Minibinder variants against a DUF5073 domain-containing protein

The target is a DUF5073 domain-containing protein from Mycobacteriales, possibly a single domain of it. Its binding site is a largely helical surface bordered by loops and a strand.

Target sequence: MTNYDPERASRAIGAALAGPGGVGQVITVFCGVPGVILTPARRGLFRSAPQRVQIGDWRYELTADGRLSAGHIVNGIVLAEEVLAAGIVGPHIARALGQLVGQYGPTIIPNIDAAVEVLEAAPRY

Starting minibinder, 67 residues: SREELEESLRNNQFALRLLERKLSEVEREYARAGGGGEAEDLKEKIATLEEAIAYAQRMIREIRARL

Folding the sequences together gives this model.
């Protein structure tokens, strides 16, 4: 049984974020992992809601200036929200994936690895 | 805006190509697997990639409808 490798995930995510696929690519590849909750972007009558992805206790959404905001979710309530510096995004998501492994068990590691492998193969600039 | 939609379309098309390439690779690995734990791991990878592909295809359709 393969252990979850957060350093590998962090590097792959960081590299993909620096490439042409950007944040959208990262969100898309992880949406198939069990326990990842994707809320598609929506247009409301009075305002738009951005695309969001929840991984473990963290909800991520794209800010207007292209950065990623992370919200800490407890019992469905956002308790804290922080816009992540570019260098922190990879490690932050990798840790959230580790929480997901803790919640769902090691059987989801191949699912996570599939997404990481896609990101490792992404072209660079 | 239209520019944002066009950028999102390119990003989803890009992701879709990577996912399809990886799915083909994993499917070939699955075809060669002798069963057991390796085959089960590969089945889970295929399921994840198929769900991500379906999502990307849906996003592309939705974006094109708005353009």
């Amino acid at each position: 049984m393969t252990n979850y490798d957060p350093e590998r995930a962090s590097r792959a995510i960081g590299a993909a974020l620096a490439g042409p696929g950007g944040v959208g690519q990262v969100i898309t590849v992880f949406c198939g992992v069990p326990g990842v909750i994707l809320t598609p972007a929506r247009r409301g009558l009075f305002r738009s809601a951005p695309q969001r992805v929840q991984i473990g206790d963290w909800r991520y959404e794209l800010t207007a200036d292209g950065r990623l905001s992370a919200g800490h979710i407890v019992n469905g309530i956002v308790l804290a929200e922080e816009v992540l510096a570019a260098g922190i995004v990879g490690p932050h998501i990798a840790r959230a994936l580790g929480q997901l492994v803790g919640q769902y068990g090691p059987t989801i590691i191949p699912n996570i690895d599939a997404a990481v492998e896609v990101l490792e193969a992404a072209p660079r600039y | 805006s239209r520019e944002e939609l066009e950028e999102s379309l390119r990003n989803n098309q890009f992701a879709l190509r990577l996912l399809e390439r990886k799915l083909s690779e994993v499917e070939r690995e699955y075809a060669r697997a002798g069963g057991g734990g390796e085959a089960e791991d590969l089945k889970e990878k295929i399921a994840t990639l198929e769900e991500a592909i379906a999502y990307a295809q849906r996003m592309i359709r939705e974006i094109r409808a708005r353009l």

Binder helix 1 lies against target Gln25, Thr28, Val118 and Pro123, while helix 2 runs from target Pro110 and Asn111 across Gly32 to Leu38. All structures and binding effects here come from computation and would need testing at the bench. Each candidate is built on and compared with the reference, the best design so far, initially the starting sequence.

1. This candidate has arginine in place of Glu44, a helix 2 residue that hydrogen-bonds to target Asn111. The predicted effect on binding is strongly favorable, and it becomes the reference. Arg44 keeps a backbone hydrogen bond with target Asn111, bonds to the backbone of target Thr107 and rests against Thr107 and Pro110. Its length and hydrogen-bond donors probably suit this patch.

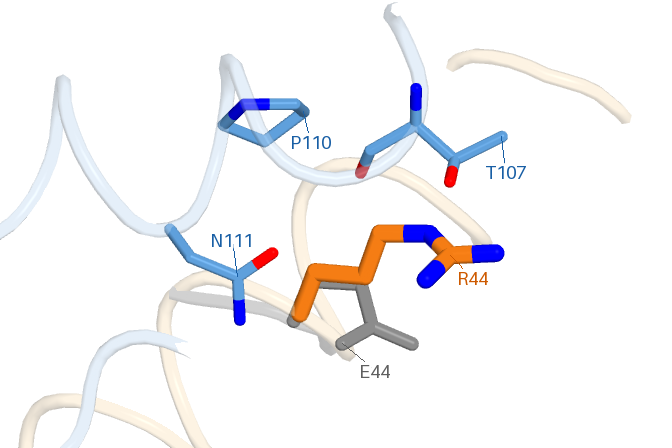
Arginine (orange) in place of Glu44 (gray), with target Thr107, Pro110 and Asn111 (blue). Only one of the repeated predictions is pictured each time, with dashes for its possible hydrogen bonds; a bond that most other predictions lack is treated as absent in the text.

2. Helix 2 takes isoleucine in place of Glu51, which touches target Gly32, and glutamine in place of Tyr55, which contacts target Thr28, Cys31 and Leu38 and hydrogen-bonds to target Gln51. Predicted affinity increases, and both swaps carry forward. Ile51 covers target Cys31 and Gly32, while Gln55 keeps the tyrosine's packing partners without its hydrogen bond. Added nonpolar contact may help, but neither swap is tested alone.

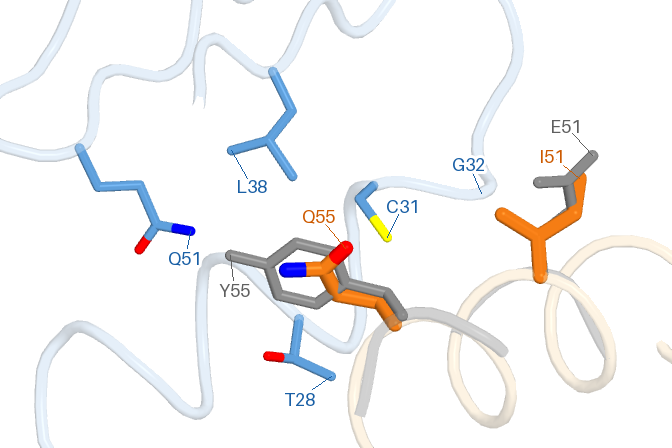
Isoleucine in place of Glu51 and glutamine in place of Tyr55, with target Thr28, Cys31, Gly32, Leu38 and Gln51.

3. The swaps, both on helix 2, are phenylalanine in place of Lys45 and leucine in place of Thr48. Lys45 touches target Pro110 and Ala114 and forms a salt bridge with target Glu117; Thr48 hydrogen-bonds to the target's Asn111 and Gly32 backbone. Relative to the reference, the modelled interaction is much weaker. No reliable bound structure emerges, so the loss of polar contacts is only a possible cause.

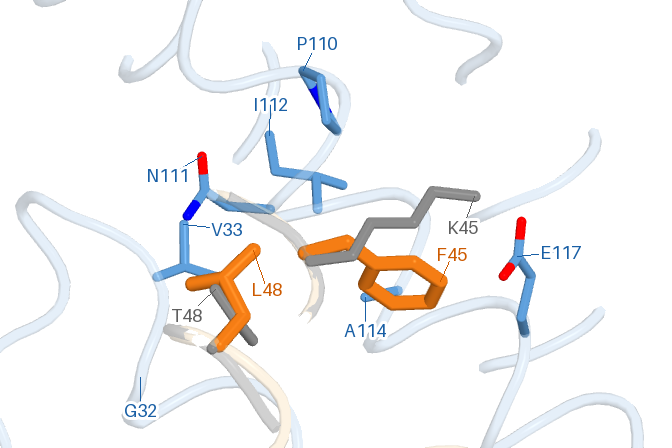
Phenylalanine in place of Lys45 and leucine in place of Thr48, overlaid on the reference pose near target Gly32, Asn111 and Glu117.

4. Helix 1 takes alanine in place of Asn11, which touches target Pro20 and hydrogen-bonds to its backbone. The swap has essentially no effect on predicted binding and is not kept. Ala11 only grazes target Gly21, while binder Ala52 gains contact with target Val29. The bond to this loop appears dispensable.

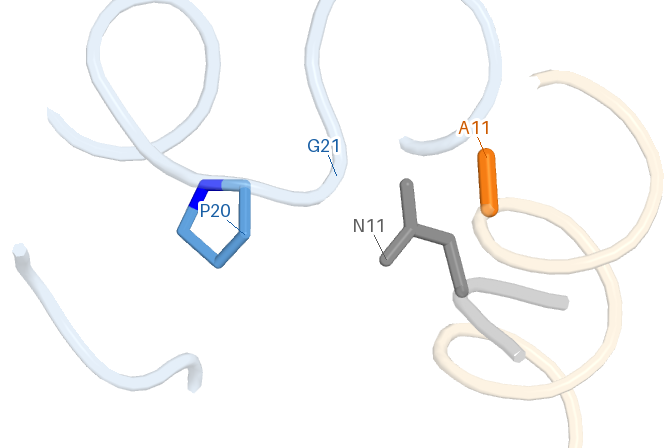
Alanine in place of Asn11, with target Pro20 and Gly21.

5. This candidate has histidine in place of Leu18, which meets target Ala122 from helix 1. The computed call on binding is strongly unfavorable. His18 lies against target Pro123 instead, while binder Phe14 reaches target Pro20 and binder Ala15 meets target Gln25. A polar ring probably suits this nonpolar loop less well than leucine.

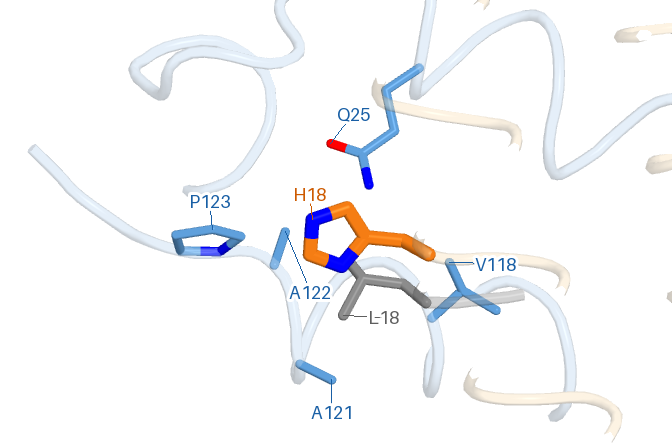
Histidine in place of Leu18, with target Gln25, Val118, Ala121, Ala122 and Pro123.

6. Helix 1 takes tyrosine in place of Leu19, which sits against target Val118. Expected affinity decreases sharply. The binder cannot be placed with confidence; the larger ring may not fit where leucine meets the target helix.

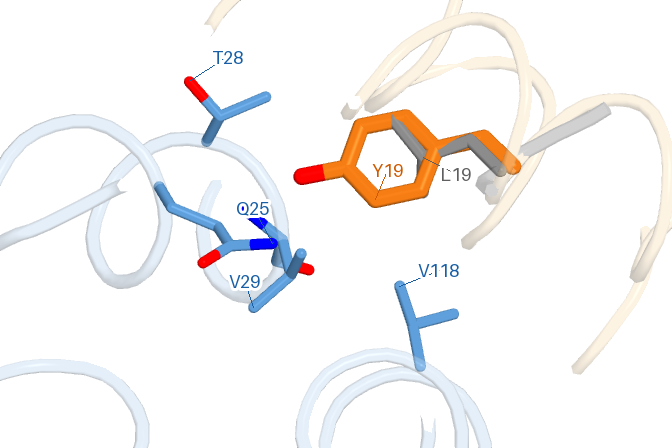
Tyrosine in place of Leu19, overlaid on the reference pose near target Gln25, Thr28, Val29 and Val118.

7. The end of helix 2 takes alanine in place of Arg66, which lies near the like charge of target Arg43. The predicted interaction is much weaker than the reference's. Ala66 makes a backbone hydrogen bond with target Arg43, and binder Asn12 bonds to target Thr28 and Gln51. However, binder Asn11, Arg44 and Thr48 lose hydrogen bonds to target Pro20, Asn111 and Gly32, respectively. A shift across the interface may outweigh any relief of repulsion.

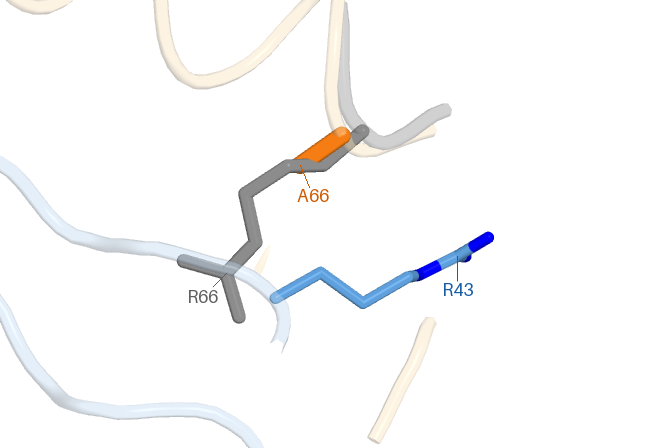
Alanine in place of Arg66 near target Arg43, with the reference binder overlaid on the new pose.

8. Helix 1 takes leucine in place of Ala15, which only brushes target Gln25. The swap improves predicted binding and joins the reference. Leu15 settles against target Gln25 and Thr28, and binder Asn11 gains contact with target Gly21. The larger side chain probably fills space that alanine leaves open.

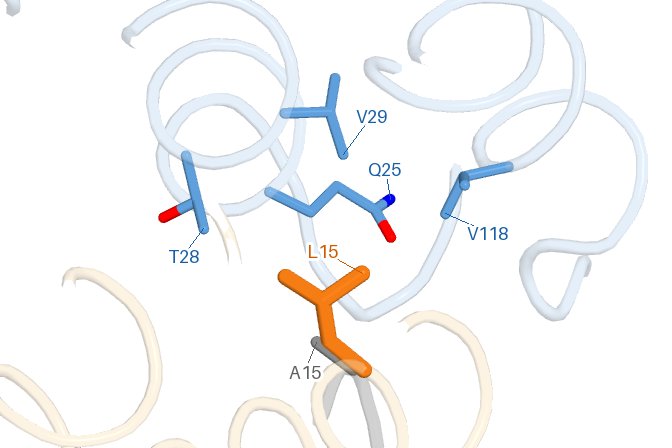
Leucine in place of Ala15, with target Gln25, Thr28, Val29 and Val118.

9. This candidate restores glutamate in place of Arg44, which engages target Thr107, Pro110 and Asn111. The binding prediction is strongly unfavorable. No dependable pose is found, but the result agrees with candidate 1: a charged glutamate side chain cannot donate a hydrogen bond to the target's Thr107 backbone, which may explain the loss.

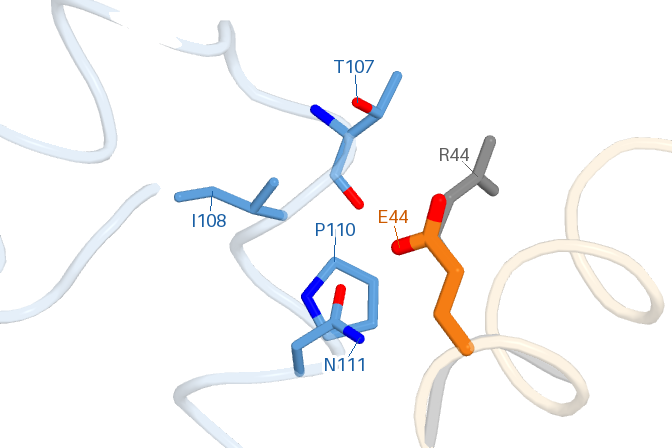
Glutamate in place of Arg44, overlaid on the reference pose near target Thr107, Ile108, Pro110 and Asn111.

10. The swaps are glycine in place of Arg44, which bonds to target Thr107 and Asn111, and arginine in place of Gln55, which touches target Thr28, Cys31 and Leu38. Computed affinity falls steeply. The bound arrangement is uncertain. Glycine removes the side chain and may loosen helix 2, but Arg55 could also contribute.

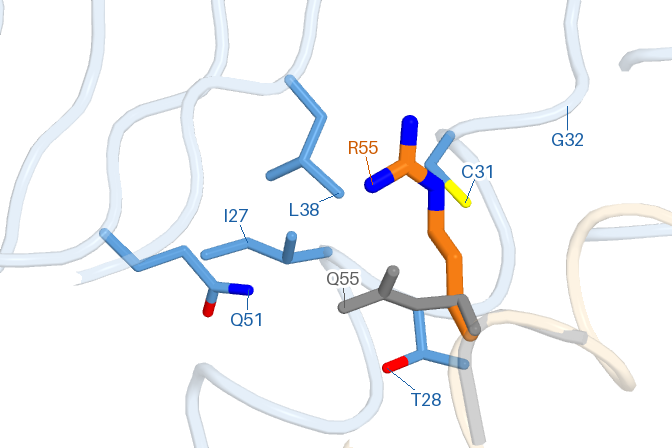
Arginine in place of Gln55, overlaid on the reference pose near target Thr28, Cys31, Leu38 and Gln51.

11. This candidate has tryptophan in place of Arg44, whose side chain reaches target Thr107 and Pro110. Against the reference, the modelled interaction is far weaker. Trp44 retains only the backbone hydrogen bond with target Asn111, suggesting that bulk cannot replace arginine's flexible reach and polar tip.

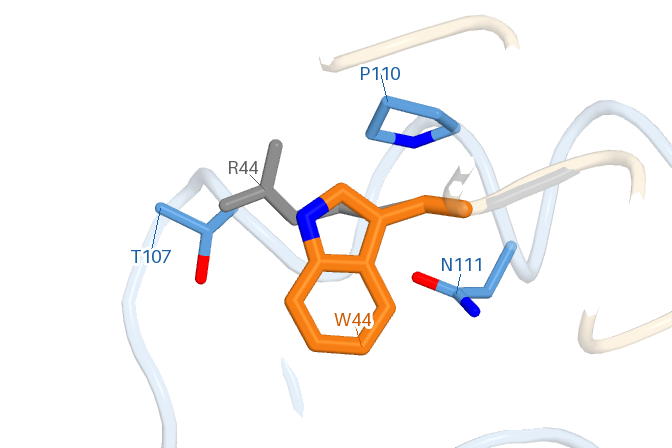
Tryptophan in place of Arg44, with target Thr107, Pro110 and Asn111.

12. Helix 1 takes leucine in place of Phe14, which rests on target Pro123. The swap leaves predicted binding about the same, and Phe14 stays. Leu14 touches the same proline, so an aromatic ring seems unnecessary.

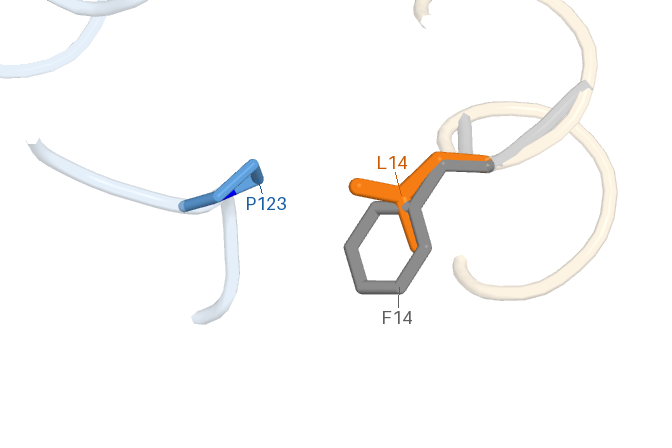
Leucine in place of Phe14, with target Pro123.

13. This candidate has methionine in place of Lys45, the salt-bridge partner of target Glu117. The computed call is neutral, and Lys45 stays. Met45 loses the bridge but still lies along target Pro110 and Ala114, suggesting that a long, flexible side chain is enough.

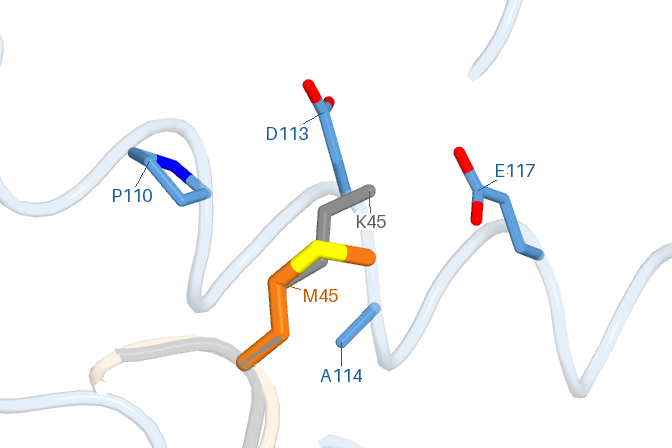
Methionine in place of Lys45, with target Pro110, Asp113, Ala114 and Glu117.

14. Helix 2 takes histidine in place of Thr48, which links target Gly32 and Asn111 through hydrogen bonds. Predicted affinity decreases greatly. His48 bonds to the backbone of target Val29 and touches target Phe30, Gly32, Val33 and Asn111, but the threonine's hydrogen bonds disappear, as do those of binder Arg44. The ring probably pushes this stretch of helix out of position.

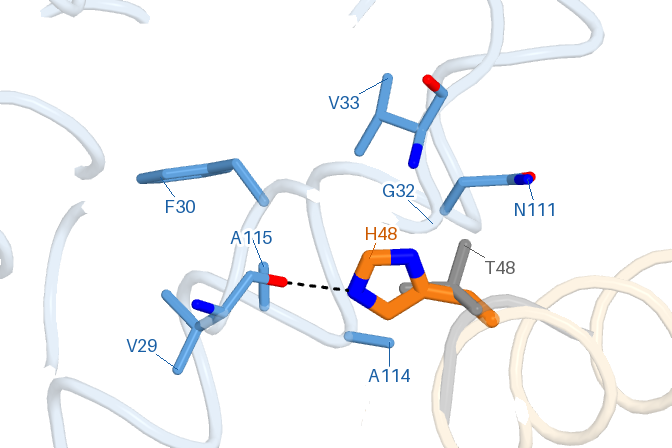
Histidine in place of Thr48, with target Val29, Phe30, Gly32, Val33 and Asn111.

15. This candidate has glutamate in place of Arg66, which touches target Arg43 despite their like charges. The modelled interaction is neither stronger nor weaker, and the reference stands. Glu66 makes no lasting target contact. Arginine therefore seems dispensable here, and local contacts do not explain why alanine fares so much worse.

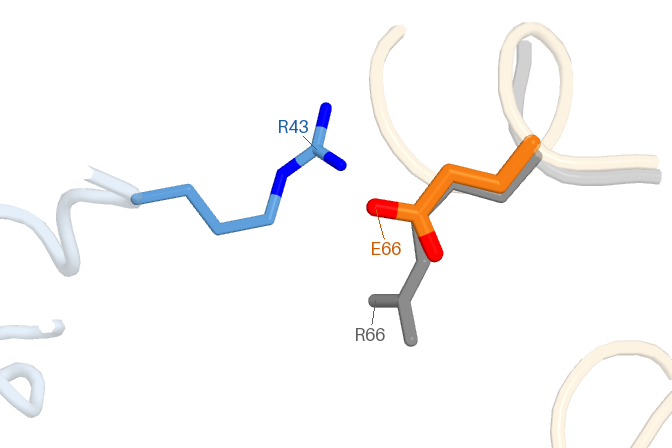
Glutamate in place of Arg66, with target Arg43.

16. The swaps are lysine in place of Arg17, a helix 1 residue without consistent target contact, and serine in place of Thr48, which bonds to target Gly32 and Asn111. Together they greatly weaken predicted binding. No trustworthy pose results. Serine keeps the hydroxyl, so threonine's methyl group may matter, although an effect of Lys17 cannot be excluded.

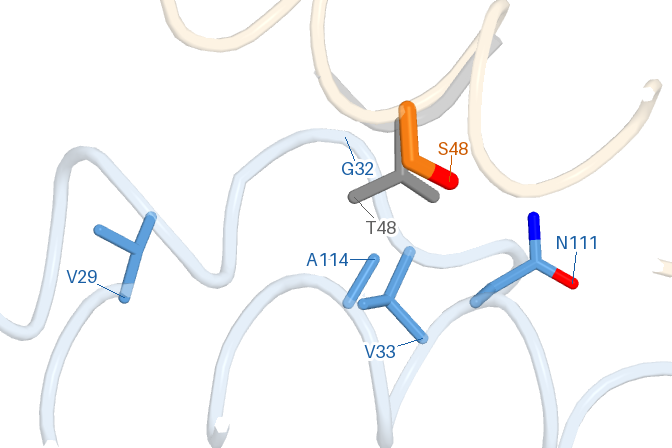
Serine in place of Thr48, overlaid on the reference pose near target Val29, Gly32, Val33, Asn111 and Ala114.

17. This candidate has glutamine in place of both Leu19, which contacts target Val118, and Thr48, which sits against target Gly32 and Asn111. The predicted effect is strongly unfavorable. The binder's placement is unresolved. Added polarity at position 19, added length at position 48, or both could be responsible.

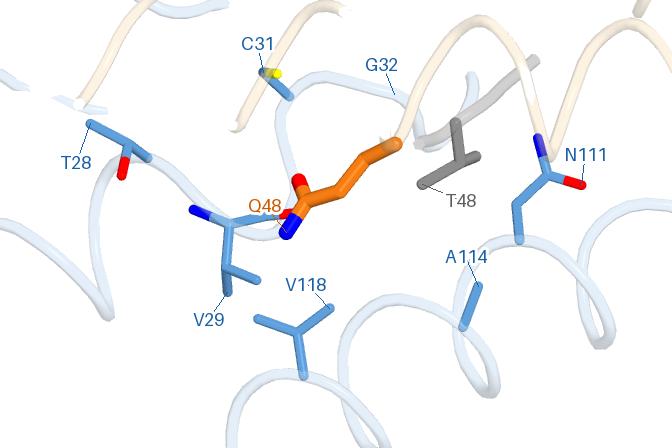
Glutamine in place of Thr48, with target Val29, Gly32, Asn111 and Ala114.

The best design overall is candidate 8, which carries Leu15, Arg44, Ile51 and Gln55. Its predicted binding is far better than the starting design's, and its interface is modelled with confidence.

Final sequence: SREELEESLRNNQFLLRLLERKLSEVEREYARAGGGGEAEDLKRKIATLEIAIAQAQRMIREIRARL

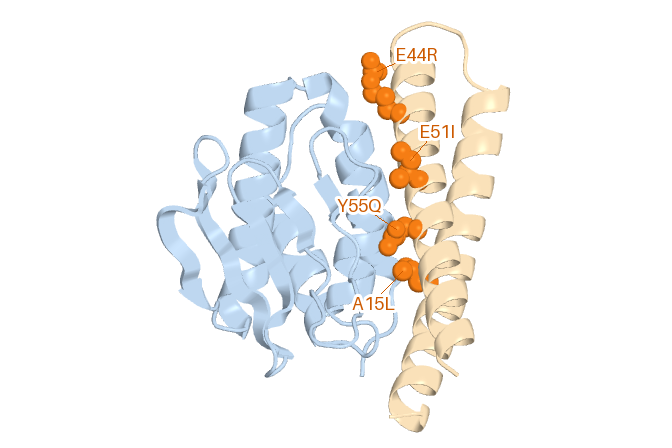
The final complex, with the target pale blue, the binder pale orange and side chains that differ from the start as orange spheres.

On binder helix 2, the predictions favor arginine at position 44, reaching the target's Thr107 backbone, and threonine at 48, bridging target Gly32 and Asn111. Binder Ile51 and Gln55 are favored as a pair around target Cys31. On helix 1, they favor leucines at 15, 18 and 19, facing target Gln25 and Thr28, Ala121 and Ala122, and Val118, respectively. There is more latitude at binder positions 11 (asparagine or alanine), 14 (phenylalanine or leucine), 45 (lysine or methionine) and 66 (arginine or glutamate). The predictions argue against glutamate or tryptophan at 44, histidine at 18 or 48, tyrosine at 19 and alanine at 66. Leucine, serine and glutamine at 48 also warrant caution, though each appears only alongside another swap.